# A nanobody against the sheet of ribosomal protein bS6

A lone tryptophan sits among the strands of the small ribosomal subunit protein bS6, the target here, with both hydrophobic and charged side chains nearby. All structures and outcomes below come from computation, and none has been measured.

Target sequence: MSNYEHVIISRPDISSTQVEEMVKHLGEKLKPLGGKVVGTEYWGLKNLAYRIKKNRKAHYSMLQIEAPAAAIHEIERQHRINEDILRYMSIRVEEFPEGPSPIMAKREERRRRDESDRR

Starting nanobody: QVQLVESGGALVQPGGSLRLSCAASGFTPDIYRYRWYRQAPGKEREWVAGILSINDKTSYEDSVEGRFTISRDDARNTVYLQMNSLKPEDTAVYYCTKTDFDVELFERYTYWGQGTQVTVSS

The predicted pose of the binder on its target:
């Protein structure tokens, strides 16, 4: 069981709603594999410094995942056949400083009304 | 190889302001994250703030939010930490880090500066 930053770069012509559903579905796929998503960040539709598979833009999403390595390998295998995913990275990390902490998780529950404060 | 050099640390009175700078040399990929950490004497190093290159999204540890602002200048390859309303508990060595995400090689590299001393004393 390790901590991973999992970055997904998605083709620009799908909607941000489709990206959100893909991320949600990935969390559901991780559960039976012994993993869980402990946080997500949608980084936006952004220009690329260089083209990736002929695209100059992409949706960027980051997932904070606690999982065994085998679970990460399985979802990466599934990504290879997903035509909406241009690239992905899974990187083992020691901690999630920007992500949820025990204090931040409790604050997230109390701050649902304040989602508009995020920039 | 990336090298980071922090500057701007000083002795200031409570309520004062400082701006820390961290200049990076070397290659810069599309995706990177700057972070500031600090370590007070006898304490564990703690994360202070972060900024992501792709969308300039910032994040802050609770005790500094509203007082500190992280920003970056791509032309100078530099990250800043503007520190306002400084308190004695902000006294620490402040470290700049840069995490580069290489999507071509599927690698993550983290670089650390040597630190700059901030002292807030009445």

Residues are numbered sequentially along each chain, without an antibody numbering scheme. Each round makes one or more swaps in the reference, the best nanobody so far, and is compared with it. Swaps carry forward only when the variant becomes the new reference.

## Contacts across the CDRs

Q: Round 1 makes R35Y in CDR1. The arginine forms salt bridges with target E5 and E98 and rests against P97. What does tyrosine do here?

A: Predicted affinity decreases, and the model cannot place the variant reliably. A neutral ring probably cannot replace a positive charge between acidic side chains.

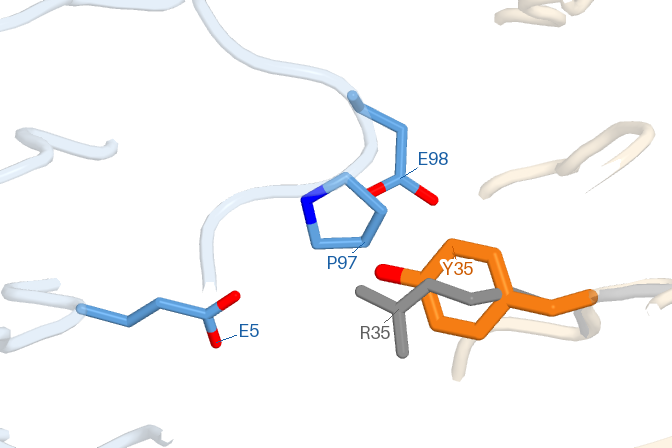
R35Y is overlaid on the earlier pose near target E5, P97 and E98, with the old side chain gray, the new one orange and target residues blue. Each close-up shows one of several predicted models, with close polar atoms joined by dashes; only those that persist from model to model count as bonds in the text.

Q: Round 2 combines L52K and S59P in CDR2 with V103T in CDR3. L52 lies against target W43, S59 grazes target E98, and V103 meets target I9. How does the combination fare?

A: It is expected to be a weaker binder, and its pose is uncertain. Lost hydrophobic contact or backbone strain from proline could be responsible, but no swap is isolated.

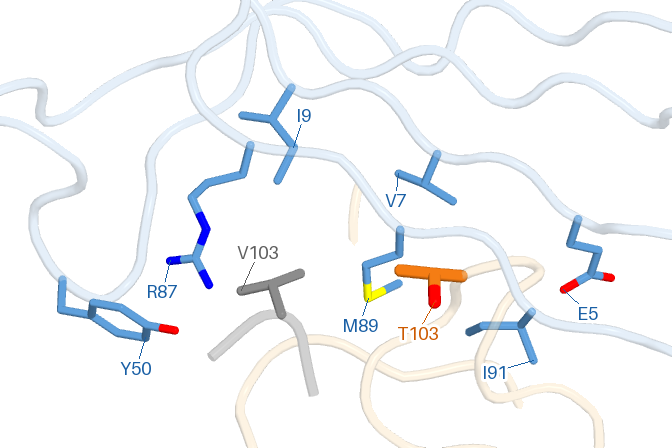
V103T is overlaid on the earlier pose near target V7, I9 and Y50.

Q: K57 in CDR2 has no lasting contact with the target. What follows from K57W in round 3?

A: The swap is predicted to be damaging. No dependable pose emerges, and the contacts do not explain the loss.

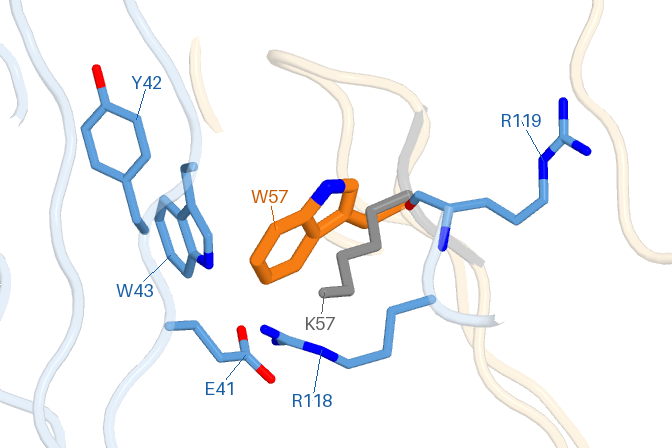
K57W is overlaid on the earlier pose near target E41, Y42 and W43.

Q: Round 4 joins R33L in CDR1 to V103I and E104R in CDR3. R33 pairs with target E41 and E98, while V103 and E104 touch target I9 and Y50, respectively. What is the effect?

A: The predicted effect is negative, with no trustworthy placement. Leucine cannot form arginine's salt bridges, a plausible cause, though the CDR3 swaps may contribute.

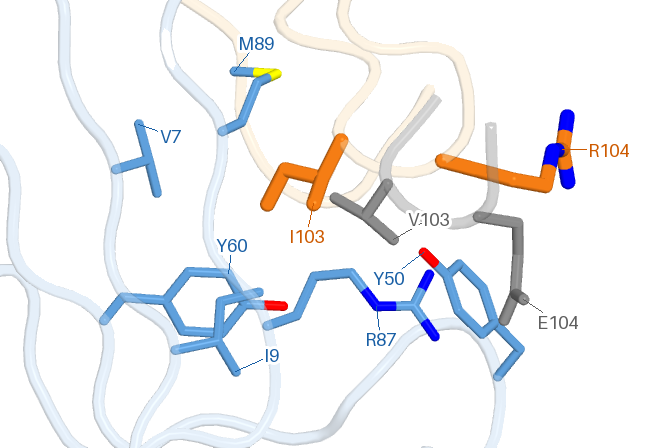
V103I and E104R appear with target I9, Y50, Y60 and R87.

Q: Round 5 tries E107W at a CDR3 position with no consistent target partner. Does a large ring matter there?

A: By the model, this variant is less likely to bind. Its geometry is unresolved, so the contacts offer no reason.

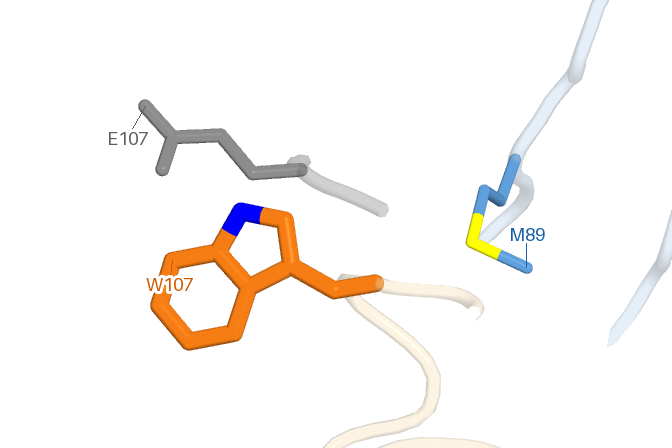
E107W is shown beside target M89.

Q: R108 in CDR3 forms a salt bridge with target E5 and leans on I91. What does R108E do in round 6?

A: Predicted affinity decreases, and the new contacts cannot be read with confidence. The reversal would put a negative charge near target E5, so repulsion is a reasonable inference.

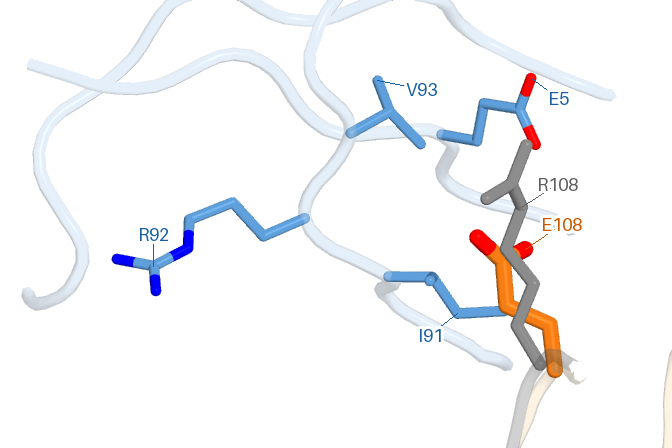
R108E is overlaid on the earlier pose near target E5, I91, R92 and V93.

## The face of the sheet

Q: Round 7 makes I31L in CDR1, where isoleucine nestles against target W43 and Y60. How does its isomer compare?

A: The leucine variant is expected to be a weaker binder. It has no reliable pose, but since size and hydrophobicity hardly change, the fit against these rings may depend on where the side chain branches.

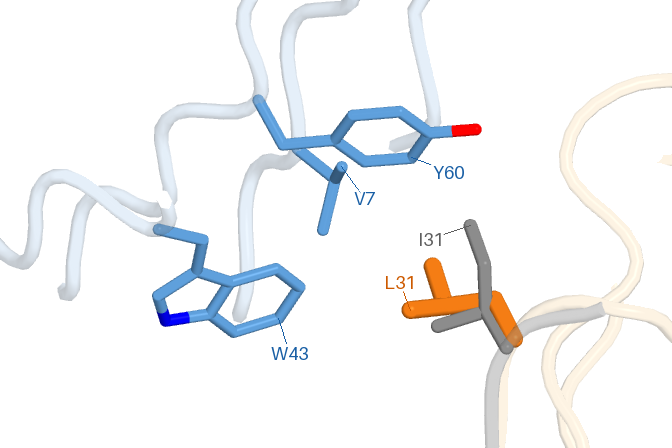
I31L is overlaid on the earlier pose near target V7, W43 and Y60.

Q: F101 in CDR3 rests on target M89. What comes of F101M in round 8?

A: The predicted effect is negative, and the starting nanobody remains the reference. The model settles on no clear arrangement. A flexible chain may fill this space less well than a flat, rigid ring.

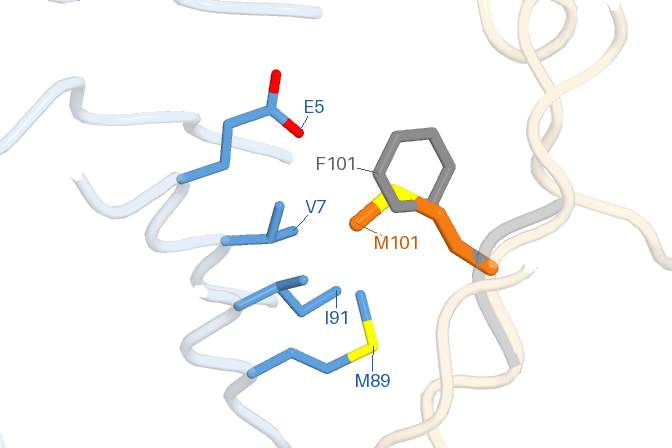
F101M is overlaid on the earlier pose near target E5, V7, M89 and I91.

Q: Round 9 tries F101Y on the same phenylalanine beside target M89. What does a hydroxyl change?

A: Predicted affinity increases, and F101Y enters the reference. In a shifted pose, Y101 hydrogen-bonds to target E5 and lies against E5 and W43. Binder E104 gains hydrogen bonds to the backbone of target A49 and, through its own backbone, to target R87, while binder R35 loses its salt bridge to E5. Tyrosine probably suits the site because it keeps the ring that methionine lacks and offers a donor to the nearby acid.

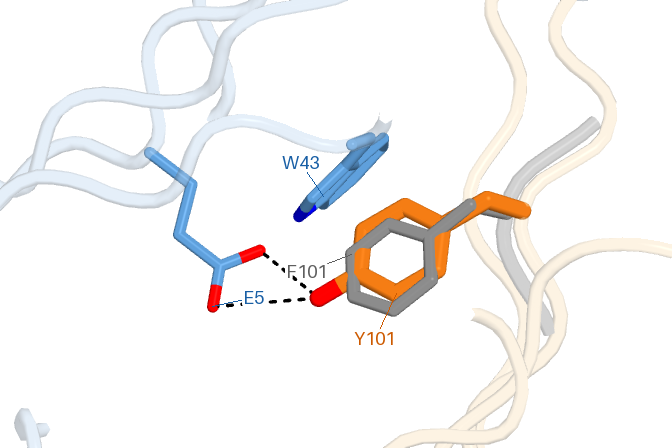
F101Y is shown with target E5 and W43, the old binder overlaid on the new pose.

Q: F106 in CDR3 now touches target I9, R87 and M89. How does F106L fare in round 10?

A: It is predicted to be tolerated, with about the same standing, and is not carried forward. L106 keeps only M89. Elsewhere, binder R35 regains its salt bridge to target E5 and binder L52 meets target W43, while binder R108 stops packing against E5. Either the ring contributes little or these adjustments offset its loss.

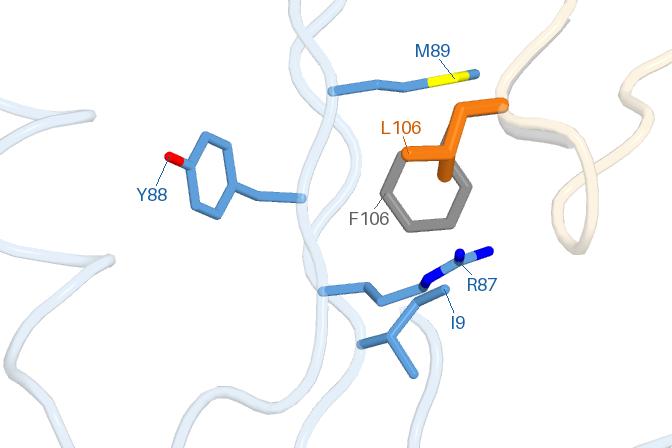
F106L appears among target I9, R87, Y88 and M89.

## The rim of the site

Q: Round 11 makes D30R in CDR1, where the aspartate holds no steady contact. What does reversing this charge do?

A: The swap is predicted to be advantageous and joins the reference. R30 hydrogen-bonds to target Y60 and the backbone of N47. The pose moves, bringing binder W47, L52 and I54 against target G99, W43 and Y60, respectively. Binder R35 loses its salt bridge to target E98, and binder W47 and V103 leave target P97 and Y60. Arginine's length and donor groups probably reach partners that aspartate cannot.

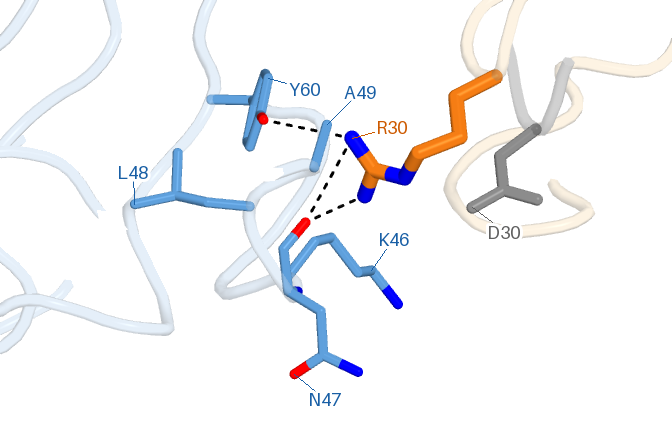
D30R is shown with target K46, N47, L48, A49 and Y60.

Q: T110 in CDR3 has no regular partner on the target. What happens with T110I in round 12?

A: The model rates the variant less likely to bind, so the reference stands. I110 finds no stable contact either, although the backbone of binder I54 gains a hydrogen bond to target K46. These contacts leave the result unexplained.

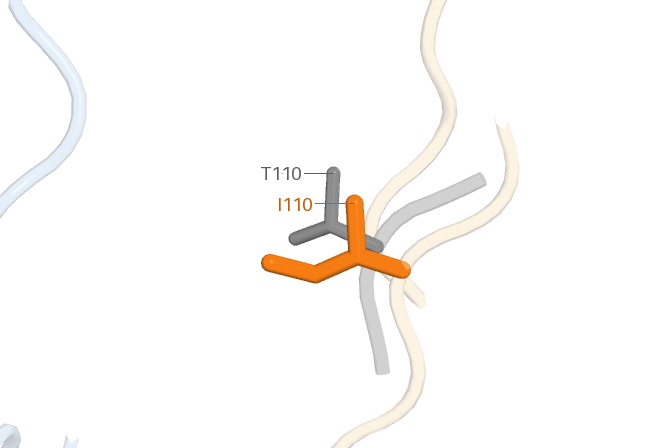
T110I is shown with no target residue close enough to draw.

## The acidic patch and its neighbours

Q: Round 13 applies R35Y to the current reference, in which R35 touches target P97 and hydrogen-bonds to the backbone of E98. How does it fare in this setting?

A: As in round 1, it is predicted to be damaging. Y35 stays against P97 but lacks the hydrogen bond. The pose shifts, and the backbone of binder I54 bonds to target K46. Since R35 has no salt bridge to lose this time, its hydrogen bonding or its general attraction to an acidic region probably matters too.

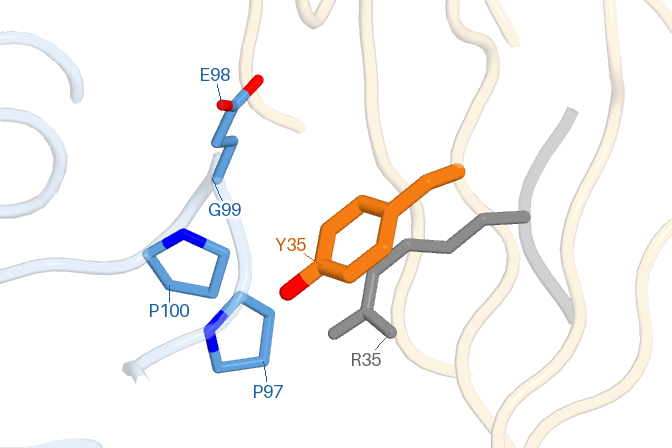
R35Y appears beside target P97, E98, G99 and P100.

Q: Round 14 makes R108G. This CDR3 arginine lies along target E5, I91 and V93 and forms a salt bridge with E5. What follows from removing the side chain?

A: The variant is expected to be a stronger binder and becomes the reference. G108 only brushes target M89 and I91, but the pose changes. Binder R35 recovers salt bridges with target E5 and E98, and framework Y37 hydrogen-bonds to target E95. Binder W47 and F106 lose contact with target G99 and M89, respectively.

Glycine may give the loop room or flexibility to settle while R35 takes over E5. Glutamate in round 6 also removes the arginine, but it keeps some bulk and adds a charge likely to repel E5.

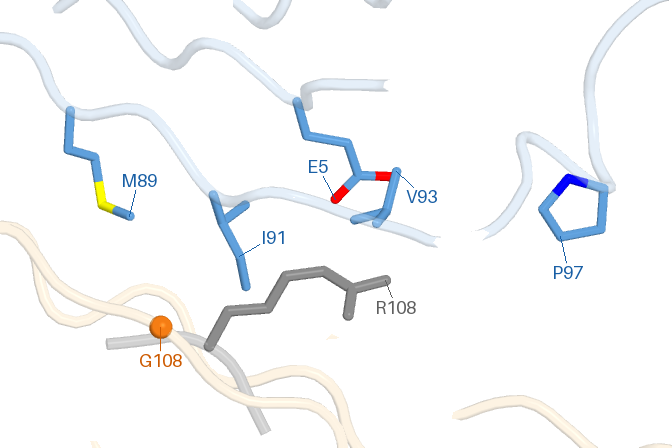
R108G is shown with target E5, M89, I91, V93 and P97.

Q: Round 15 combines F106L, E107R and T110I in CDR3. F106 rests on target R87, E107 skims target M89, and T110 has no lasting contact. What is their joint effect?

A: The predicted effect is positive, and all three swaps are kept. I110 now sits against target I91. L106 only grazes target R87, Y88 and M89, R107 hardly reaches M89, and binder V103 loses its contact with that methionine.

The new hydrophobic contact may help, perhaps enabled by the shift that accompanies R108G, and the charge reversal at 107 may also matter. No single swap can take the credit. On earlier references, F106L alone is neutral and T110I alone is unfavorable.

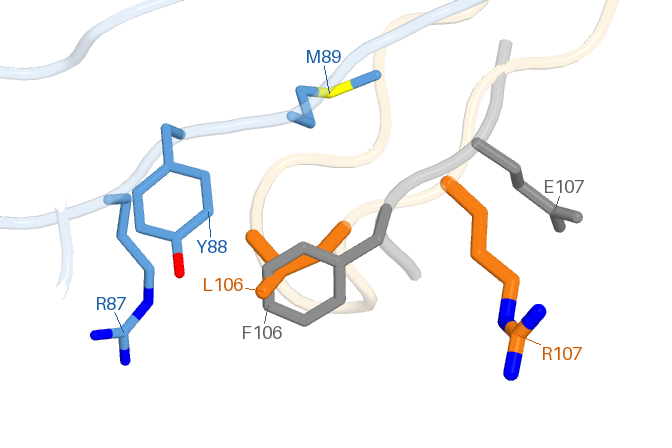
F106L and E107R appear with target R87, Y88 and M89.

Q: G50 in CDR2 lies just within reach of target E98. What does G50P do in round 16?

A: Predicted affinity decreases, and glycine stays. P50 makes similarly faint contact, but binder R33 loses its salt bridge and packing with target E98, and binder Y37 loses its hydrogen bond to target E95. Proline's rigid ring and missing backbone NH may distort the strand and disturb its neighbours.

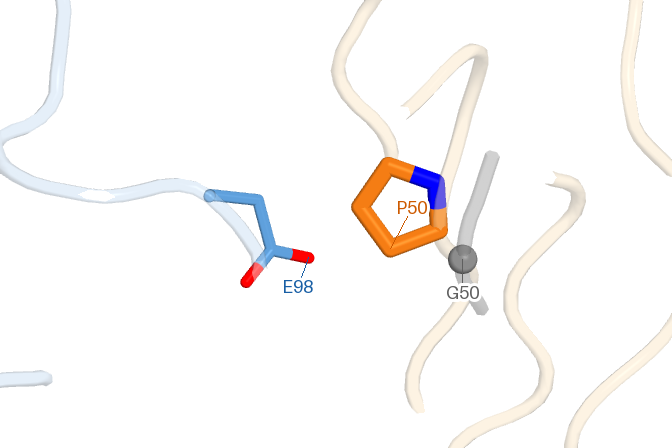
G50P is shown beside target E98.

## The interface as a whole

The best design is the reference from round 15, carrying D30R, F101Y, F106L, E107R, R108G and T110I. It is expected to be a far stronger binder than the starting nanobody.

Its sequence: QVQLVESGGALVQPGGSLRLSCAASGFTPRIYRYRWYRQAPGKEREWVAGILSINDKTSYEDSVEGRFTISRDDARNTVYLQMNSLKPEDTAVYYCTKTDYDVELLRGYIYWGQGTQVTVSS

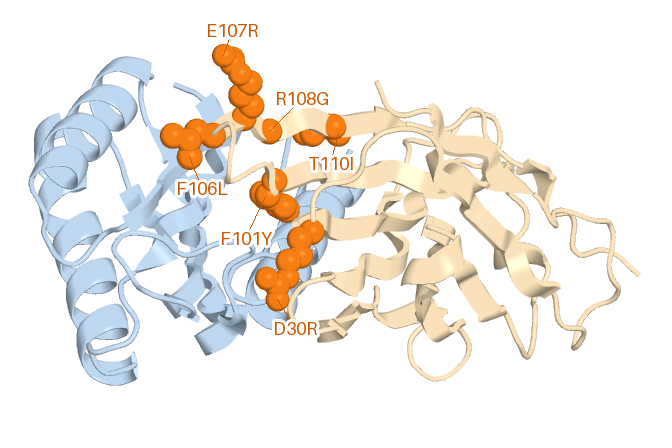
The whole complex shows the target in pale blue and the binder in pale orange, with side chains that differ from the start as orange spheres.

On the target's sheet, the predictions favor well-fitted hydrophobic side chains. Binder I31, L52 and I54 gather around target W43, with isoleucine preferred over leucine at 31. Position 101 does best with tyrosine, which touches target V7, W43 and M89 while hydrogen-bonding to E5. Binder V103 and I110 cover target I9 and I91, although neither is shown to help on its own.

Around that core, the predictions favor positive charges and hydrogen-bond donors. Binder R33 pairs with target E41 and E98, and binder R35 with target E5 and E98. Binder Y37 bonds to target E95, and binder R30 reaches the backbone of target N47. Position 108 does best as glycine, even at the cost of its own salt bridge, and 106 needs no aromatic ring.

The predictions argue against tyrosine at 35, glutamate at 108, methionine at 101, proline at 50, and tryptophan at 57 or 107. They favor a binder that fits closely around the target's tryptophan and leaves R33 and R35 free to reach the acidic patch.